User: A tyrosine on a helix of HPr, a phosphocarrier protein from Gammaproteobacteria, offers this antibody Fv both an aromatic ring and a hydroxyl. How does the Fv meet that surface?

Target: MESFDFNITNENGLHTRPGALLVKACKVFSSSVTVTKGERTVNAKSLMKLMGLGICKNDQILVVVEGDDEAEAIVYLHGFLAELKG

Starting Fv: VH: EVQLVESGGGLVQPGRSLRLSCTASGFRFLIYKMSWVRQAPGKGLEWVAEINDENQDNHTEYAESVKGRFTISRDDSKSIVYLQMNSLRTEDTALYYCTRTSYYQDFSIRILYHWMDVWGKGTTVTVSS VL: DIQMTQSPSSVSASVGDRVTITCRASQSIGSELNWYQQKPGKAPKLLIYATRSLQSGVPSRFSGSGSGTDFTLTISSLQPEDFASYFCQQSYVYPRTFGGGTKVEME

Predicted structure:
């Protein structure tokens, strides 16, 4: 199991296309991916659940990855969020 | 094993076109940035172009010397990177390397580092009349 | 564009010597500086990324230092396999740019 905290930097957070791009990125990996905001944790491979968190710019999230490709996924997803725009 | 194999180089006249290919194997190609770097005979290294992965909308960047003439693209189903080279000039004569770009996010100082950790052996392009 | 200036352009050295290569950026690049080694007839090979981090398999006699505009690659005790050309490269902005290279050759 691997995890990281991240402060959202892009303008729209994970509401619109940025959220859809994150879901697509997570689906590349066989590992499970969850996102936590506050006390709520959702499957990051589900767009509807991810959008339900209401993640905005400056929110802190916890990303957790667990599975056979978790080491590759955690590095990629960290860089993905760092470069996310919109 | 991680491997990049370039092909498509050759001798062409100025003003003509050439398409280079880079076949990747041994890694999850679709999540990596891929780049072309060239080296003129007896000269240093020059970065040419980069293409990001599909989750970043295949975003591309180019050196000013090739912008408008060269197009980088990728085919994730075949794990191939292309470099379409149009309007070739004698100054484009070089050994062209395909590279894989790895990266690391240092969240403590919020810097995303990049480096080219895998290189092919290159393919030679000679532009001469 | 960020110009990367390497010096010296070449150095003659003997096995066992300490070799220092410098790289200067035309503007601050923080620590986003990589070093590559290229032996004659071979592709470049990553040595150091992010200024001082050694790539897997790179001997500990190689070290990197610096920040901002001034960077150094040091080979603490030159070995026969270290005769090669060395290039710095900034990854701070596009376009990515390389230094002109430093050739380390046998005295």
């Amino acid at each position: 199991m691997e995890s990281f905290d991240f402060n959202i930097t892009n303008e729209n957070g994970l509401h619109t296309r940025p959220g859809a791009l994150l879901v697509k990125a997570c689906k590349v990996f066989s590992s499970s991916v969850t996102v936590t905001k506050g006390e709520r944790t959702v499957n990051a491979k589900s767009l509807m659940k991810l959008m339900g968190l209401g993640i905005c710019k400056n929110d802190q999230i916890l990303v957790v990855v667990e599975g056979d490709d978790e080491a590759e996924a955690i590095v990629y997803l960290h860089g993905f969020l760092a470069e996310l725009k919109g | 094993e991680v491997q990049l194999v370039e092909s498509g180089g050759g001798l062409v006249q100025p003003g003509r076109s050439l398409r280079l290919s880079c076949t990747a194997s041994g890694f999850r190609f679709l999540i990596y940035k891929m780049s072309w770097v060239r080296q003129a005979p007896g000269k240093g290294l020059e970065w040419v172009a980069e293409i990001n992965d599909e989750n970043q909308d295949n975003h591309t960047e180019y050196a000013e010397s090739v912008k408008g003439r060269f197009t980088i693209s990728r085919d994730d189903s075949k794990s191939i990177v292309y470099l379409q080279m149009n309007s070739l000039r004698t100054e484009d004569t070089a050994l062209y390397y395909c590279t894989r770009t790895s990266y690391y996010q240092d969240f403590s100082i919020r810097i995303l580092y990049h480096w080219m950790d895998v290189w092919g052996k290159g393919t030679t392009v000679t532009v001469s009349s | 564009d960020i110009q990367m200036t390497q010096s010296p352009s070449s150095v003659s050295a003997s096995v066992g010597d300490r070799v220092t290569i410098t790289c200067r950026a035309s503007q601050s690049i923080g620590s986003e500086l990589n070093w590559y080694q290229q032996k004659p007839g071979k592709a470049p090979k990553l040595l150091i990324y992010a200024t001082r981090s050694l790539q897997s398999g790179v001997p500990s006699r190689f070290s990197g230092s610096g920040s901002g505009t001034d960077f150094t690659l040091t080979i603490s005790s030159l070995q026969p396999e270290d005769f090669a050309s060395y290039f710095c490269q900034q990854s701070y902005v596009y376009p990515r740019t390389f230094g002109g290279g430093t050739k380390v050759e046998m005295e």

Reply: With each chain numbered sequentially, that residue is target Tyr76, contacted by VH Ile31, Asp53 and Asn55. CDR-H1 also reaches target Val28, Phe29, Asp69 and Glu72, while CDR-H3 lies against target His78 and Glu83. All structures and binding effects here, however plausible, are computed rather than measured. Each trial is compared with the parent sequence, meaning the best design so far.

User: In the model, does VH Asp53→Ile tighten or loosen the complex?

Reply: It loosens the modelled complex greatly. Asp53, in CDR-H2, touches target Tyr76 and hydrogen-bonds to it. An isoleucine side chain cannot form that bond, but the variant has no reliable placement from which to read new contacts.

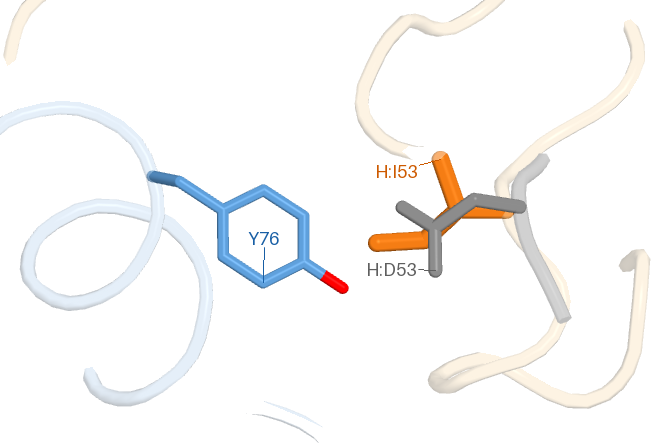
VH Asp53→Ile, with the old side chain gray, the new one orange and target Tyr76 blue. Dashes in these pictures mark polar contacts in a single prediction; the text goes by what most predictions agree on, which may be fewer bonds.

User: Does VH Asp53→Val weaken or strengthen the grip?

Reply: It weakens the predicted grip sharply, again leaving the binding geometry uncertain. Both branched hydrocarbons fare poorly, which suggests that target Tyr76 prefers a polar partner here. Asp53 stays.

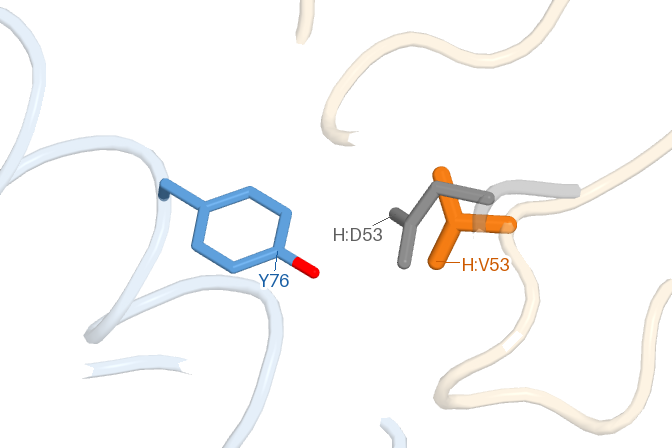
VH Asp53→Val beside target Tyr76.

User: Will the target be bound less tightly after VH Asn55→Arg?

Reply: Yes, far less tightly, by prediction. Asn55, also in CDR-H2, rests against target Ala25 and Phe80 and hydrogen-bonds to Tyr76. A long cation may suit this largely nonpolar spot badly, though no dependable structure confirms that.

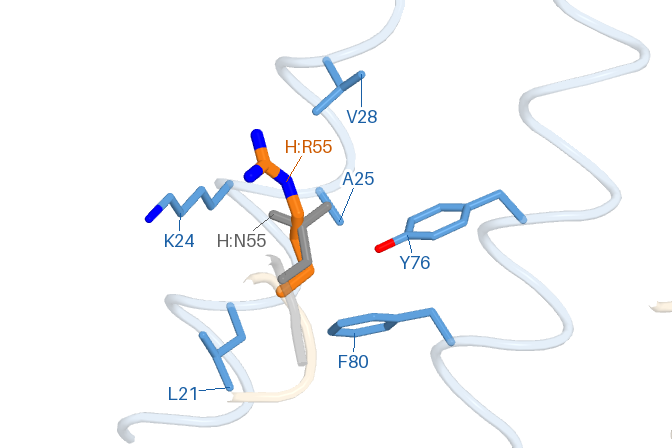
VH Asn55→Arg among target Lys24, Ala25, Tyr76 and Phe80.

User: Consider VH Gln105→Tyr. Does it raise, lower or preserve binding?

Reply: It raises predicted binding and enters the parent sequence. Glutamine at this CDR-H3 position touches only target His78, whereas tyrosine also reaches Phe6 and Ala82. Elsewhere, VH Asn55 gains contact with target Lys24, and VH His114 loses its hydrogen bond to target Glu83. The ring's broader packing probably outweighs that loss.

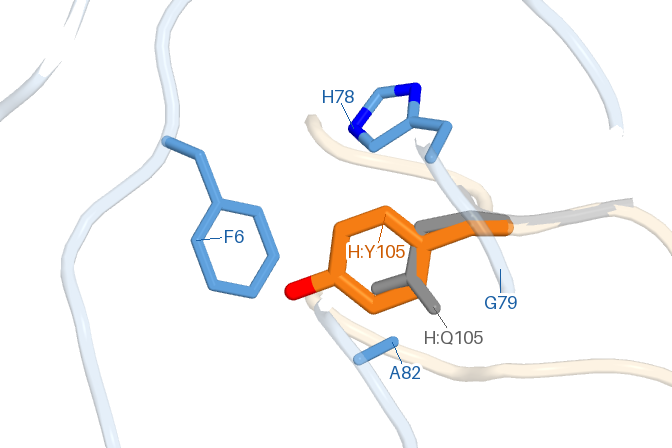
VH Gln105→Tyr with target Phe6, His78 and Ala82.

User: Does VH Gln56→Trp tighten or loosen the complex?

Reply: Neither; the modelled complex is about as tight, so Gln56 stays. Glutamine touches target Phe80 and hydrogen-bonds to its backbone. Tryptophan gives up the bond but spreads across target Phe80, Glu83 and Leu84. Meanwhile VH Tyr103 picks up target Val75, and VH Asn55 loses target Lys24 and Phe80. The gains and losses may cancel.

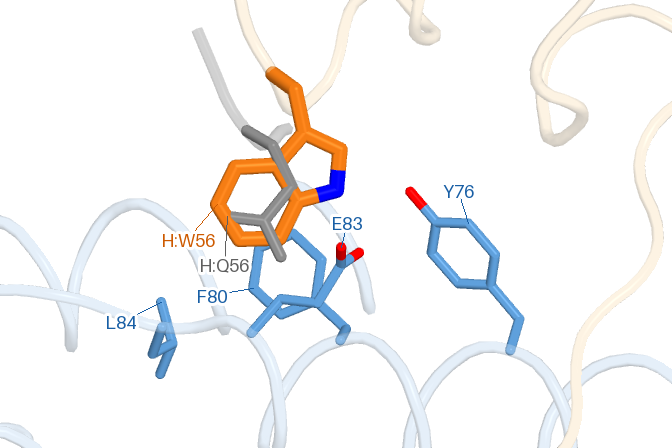
VH Gln56→Trp with target Phe80, Glu83 and Leu84.

User: Does VH Ile31→Met weaken or strengthen the grip?

Reply: It weakens the predicted grip. Methionine keeps this CDR-H1 position's contacts with target Phe29, Glu72 and Tyr76 and adds Val28, while VH Tyr103 gains target Val75. The contacts do not explain the decline, though ordering a more flexible side chain may carry a cost.

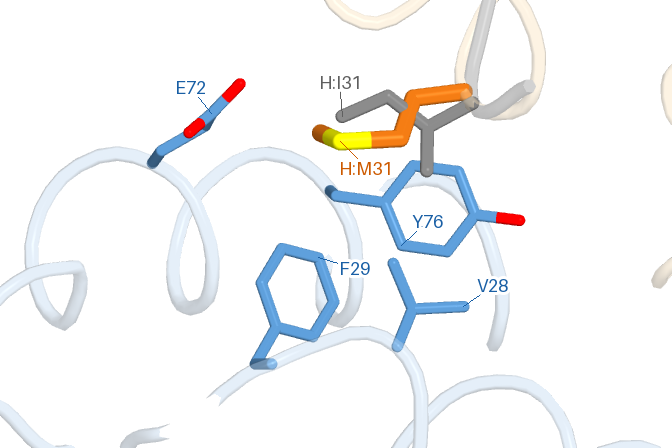
VH Ile31→Met among target Val28, Phe29, Glu72 and Tyr76.

User: Will the target be bound less tightly after VH Tyr103→Ser?

Reply: No, more tightly in the model, and Ser103 joins the parent sequence. The CDR-H3 tyrosine lies against target Tyr76 and Gly79, whereas serine only grazes Val75. Reduced contact does not itself account for a gain; perhaps the ring crowds this helix.

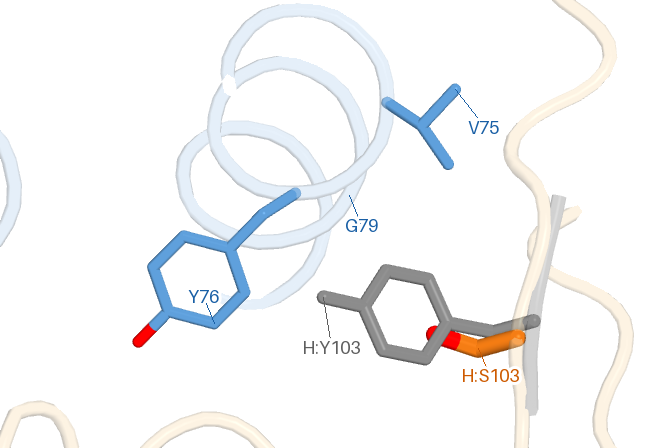
VH Tyr103→Ser near target Val75, Tyr76 and Gly79.

User: Consider VH Ile31→Leu, Asn52→Gly and Tyr105→Phe together. Do they raise, lower or preserve binding?

Reply: They lower predicted binding greatly. Leu31 trades target Glu72 for Val28, Gly52 loses the asparagine's hydrogen bond to target Glu83, and Phe105 no longer reaches target Phe6. VH Arg28 and Gln56 also slip off target Phe29 and Phe80, respectively, although VH His114 regains its bond to target Glu83. No single mutation can be blamed.

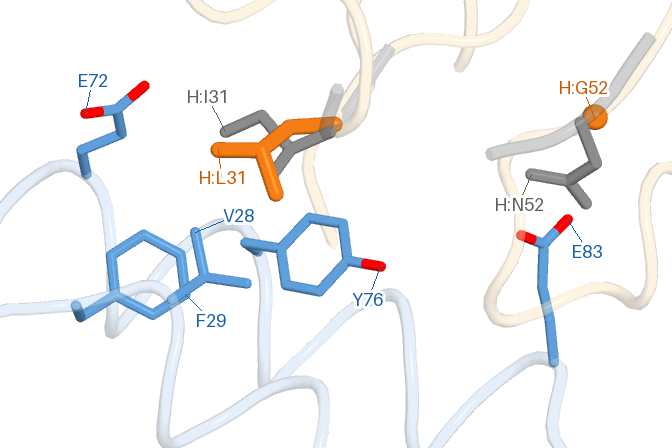
VH Ile31→Leu and Asn52→Gly with target Val28, Phe29, Glu72, Tyr76 and Glu83.

User: Does VH Tyr105→Ser tighten or loosen the complex?

Reply: It loosens the computed complex considerably. Serine touches and hydrogen-bonds to target His78 but abandons Phe6 and Ala82. Neither that bond nor a new contact between VH Phe107 and target Phe4 appears to replace the ring's packing.

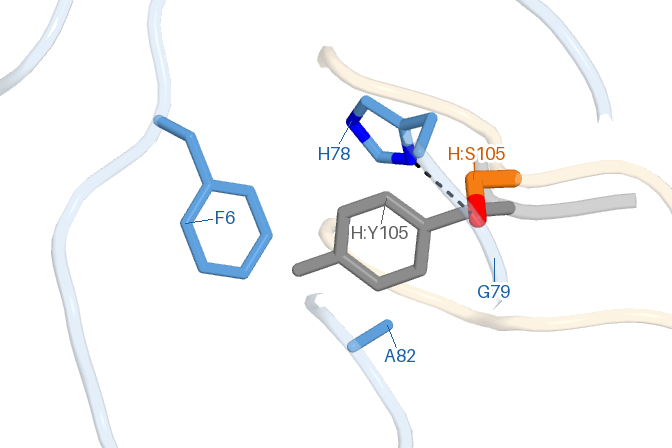
VH Tyr105→Ser with target Phe6, His78 and Ala82.

User: Does VH Arg28→Met weaken or strengthen the grip?

Reply: It weakens the predicted grip severely. This CDR-H1 arginine forms salt bridges with target Asp69 and Glu72, hydrogen-bonds to the Val28 backbone and leans on Phe29. Methionine merely touches target Val28 and Phe29, so the lost charge pairing and hydrogen bond are the likely cause.

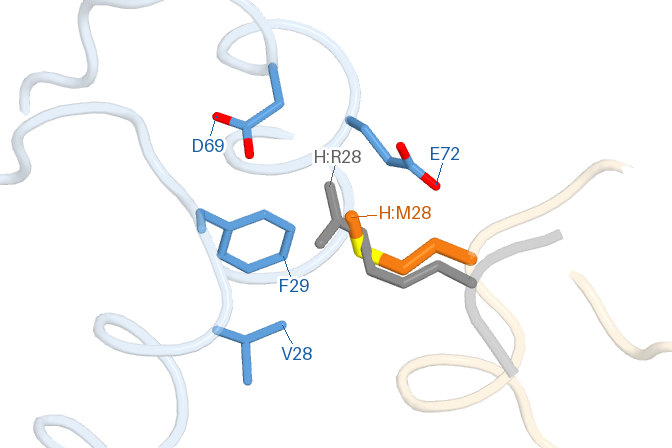
VH Arg28→Met with target Val28, Phe29, Asp69 and Glu72.

User: Will the target be bound less tightly after VH Asn55→Trp?

Reply: Yes, less tightly, as modelled. Tryptophan covers target Lys24, Ala25, Val28, Tyr76 and Phe80, but the hydrogen bond to Tyr76 goes, and VH Glu54 stops packing against target Lys24. The indole may be too bulky here.

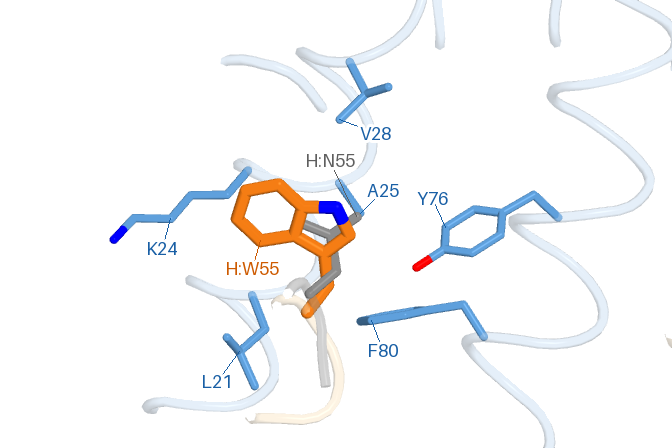
VH Asn55→Trp among target Lys24, Ala25, Val28, Tyr76 and Phe80.

User: Consider VH Arg28→Asn, Ile31→Asp and Tyr105→Trp. Is binding raised, lowered or preserved?

Reply: Predicted binding is much lower, and the new contacts are uncertain. Removing the arginine's salt bridges while placing an acid near target Glu72 is plausibly unfavorable. Tryptophan's own effect cannot be separated out.

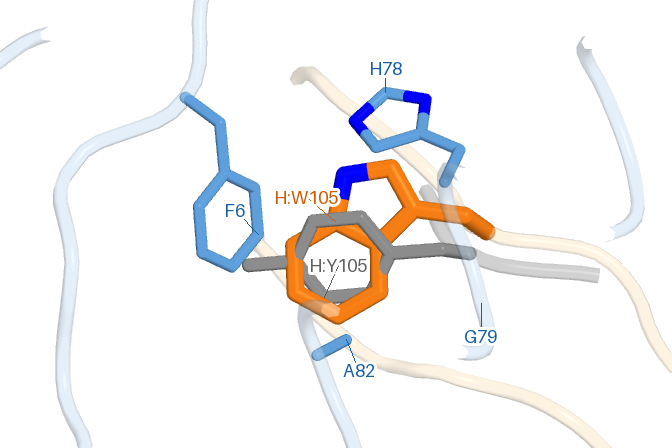
VH Tyr105→Trp, overlaid on the parent sequence's pose, with target Phe6, His78 and Ala82.

User: Does VH Ile31→Phe tighten or loosen the complex?

Reply: It loosens the modelled complex greatly. Phenylalanine keeps target Phe29 and Tyr76 and gains Val28, but loses Glu72. Taken with the methionine trial, this suggests that isoleucine's compact shape matters beyond its hydrophobicity.

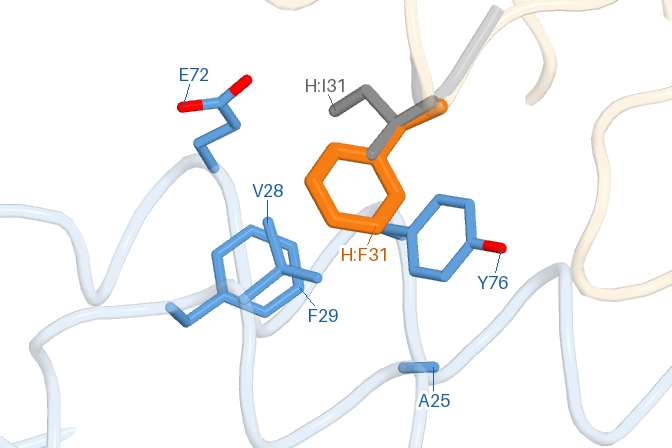
VH Ile31→Phe among target Val28, Phe29, Glu72 and Tyr76.

User: Do VH Asn55→Ser, Tyr105→Arg and Leu112→Ile weaken or strengthen the grip?

Reply: They weaken the predicted grip sharply. They put at risk the asparagine's bond to target Tyr76, the tyrosine's packing around target His78 and the leucine's contact with target Glu83. With no trustworthy structure and the mutations combined, the cause remains open.

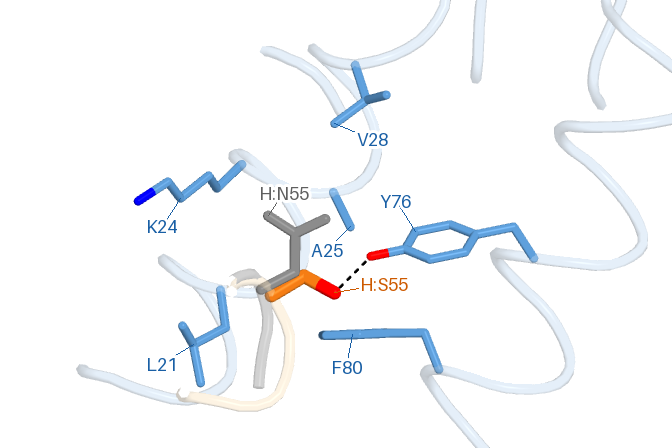
VH Asn55→Ser near target Ala25, Tyr76 and Phe80.

User: Will the target be bound less tightly after VH Asn55→Ile, Gln56→Trp and Phe107→Gln?

Reply: No, more tightly by prediction, and all three enter the parent sequence. Ile55 exchanges a hydrogen bond for packing across target Lys24, Ala25, Tyr76 and Phe80. Trp56 extends beyond target Phe80 to Glu83 and Leu84. Where Phe107 simply touches target Asp5, Gln107 hydrogen-bonds to that residue's backbone and to target His78. Trp56 alone is about neutral in an earlier parent sequence, so the credit here goes to the combination.

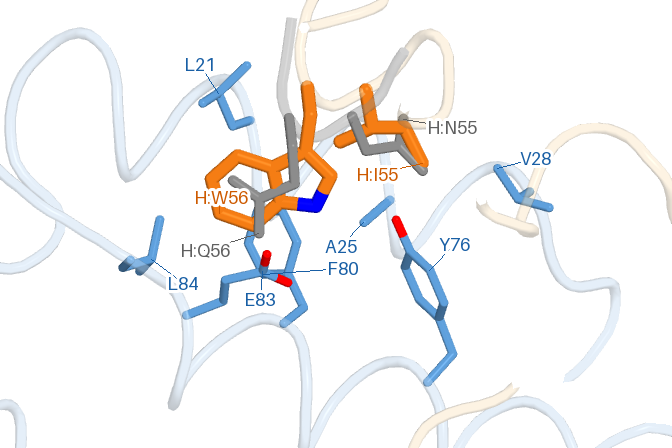
VH Asn55→Ile and Gln56→Trp with target Ala25, Tyr76, Phe80, Glu83 and Leu84.

User: Which design ranks best overall?

Reply: The one carrying VH Ile55, Trp56, Ser103, Tyr105 and Gln107. Its predicted binding is far better than the starting Fv's, and its interface is modelled with confidence.

Its sequence: VH: EVQLVESGGGLVQPGRSLRLSCTASGFRFLIYKMSWVRQAPGKGLEWVAEINDEIWDNHTEYAESVKGRFTISRDDSKSIVYLQMNSLRTEDTALYYCTRTSSYYDQSIRILYHWMDVWGKGTTVTVSS VL: DIQMTQSPSSVSASVGDRVTITCRASQSIGSELNWYQQKPGKAPKLLIYATRSLQSGVPSRFSGSGSGTDFTLTISSLQPEDFASYFCQQSYVYPRTFGGGTKVEME

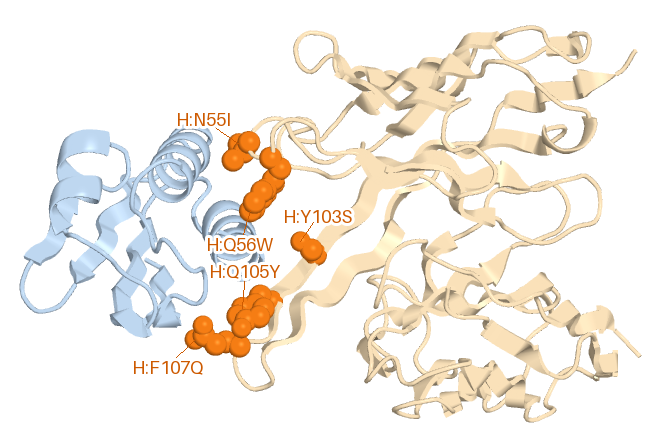
The whole final complex, with the target pale blue, the binder pale orange and side chains that differ from the start as orange spheres.

User: What does this target want from a binder?

Reply: The predictions favor an interface carried by VH: Arg28 pairing with target Asp69 and Glu72, compact Ile31 against target Phe29 and Tyr76, Asp53 hydrogen-bonding to that tyrosine, and Tyr105 spanning target Phe6, His78 and Ala82. They prefer small serine to tyrosine at VH 103. As a set, they also favor nonpolar VH Ile55 and Trp56 around target Phe80, with polar VH Gln107 beside target Asp5 and His78. VH Lys33, Glu54 and Asp57 form salt bridges with target Glu83, Lys24 and Arg17, respectively, though no trial tests them.

The predictions argue against removing the charge at VH 28, methionine or phenylalanine at 31, branched hydrocarbons at 53, arginine or tryptophan at 55, and serine at 105. Touching more of the target does not by itself improve predicted binding.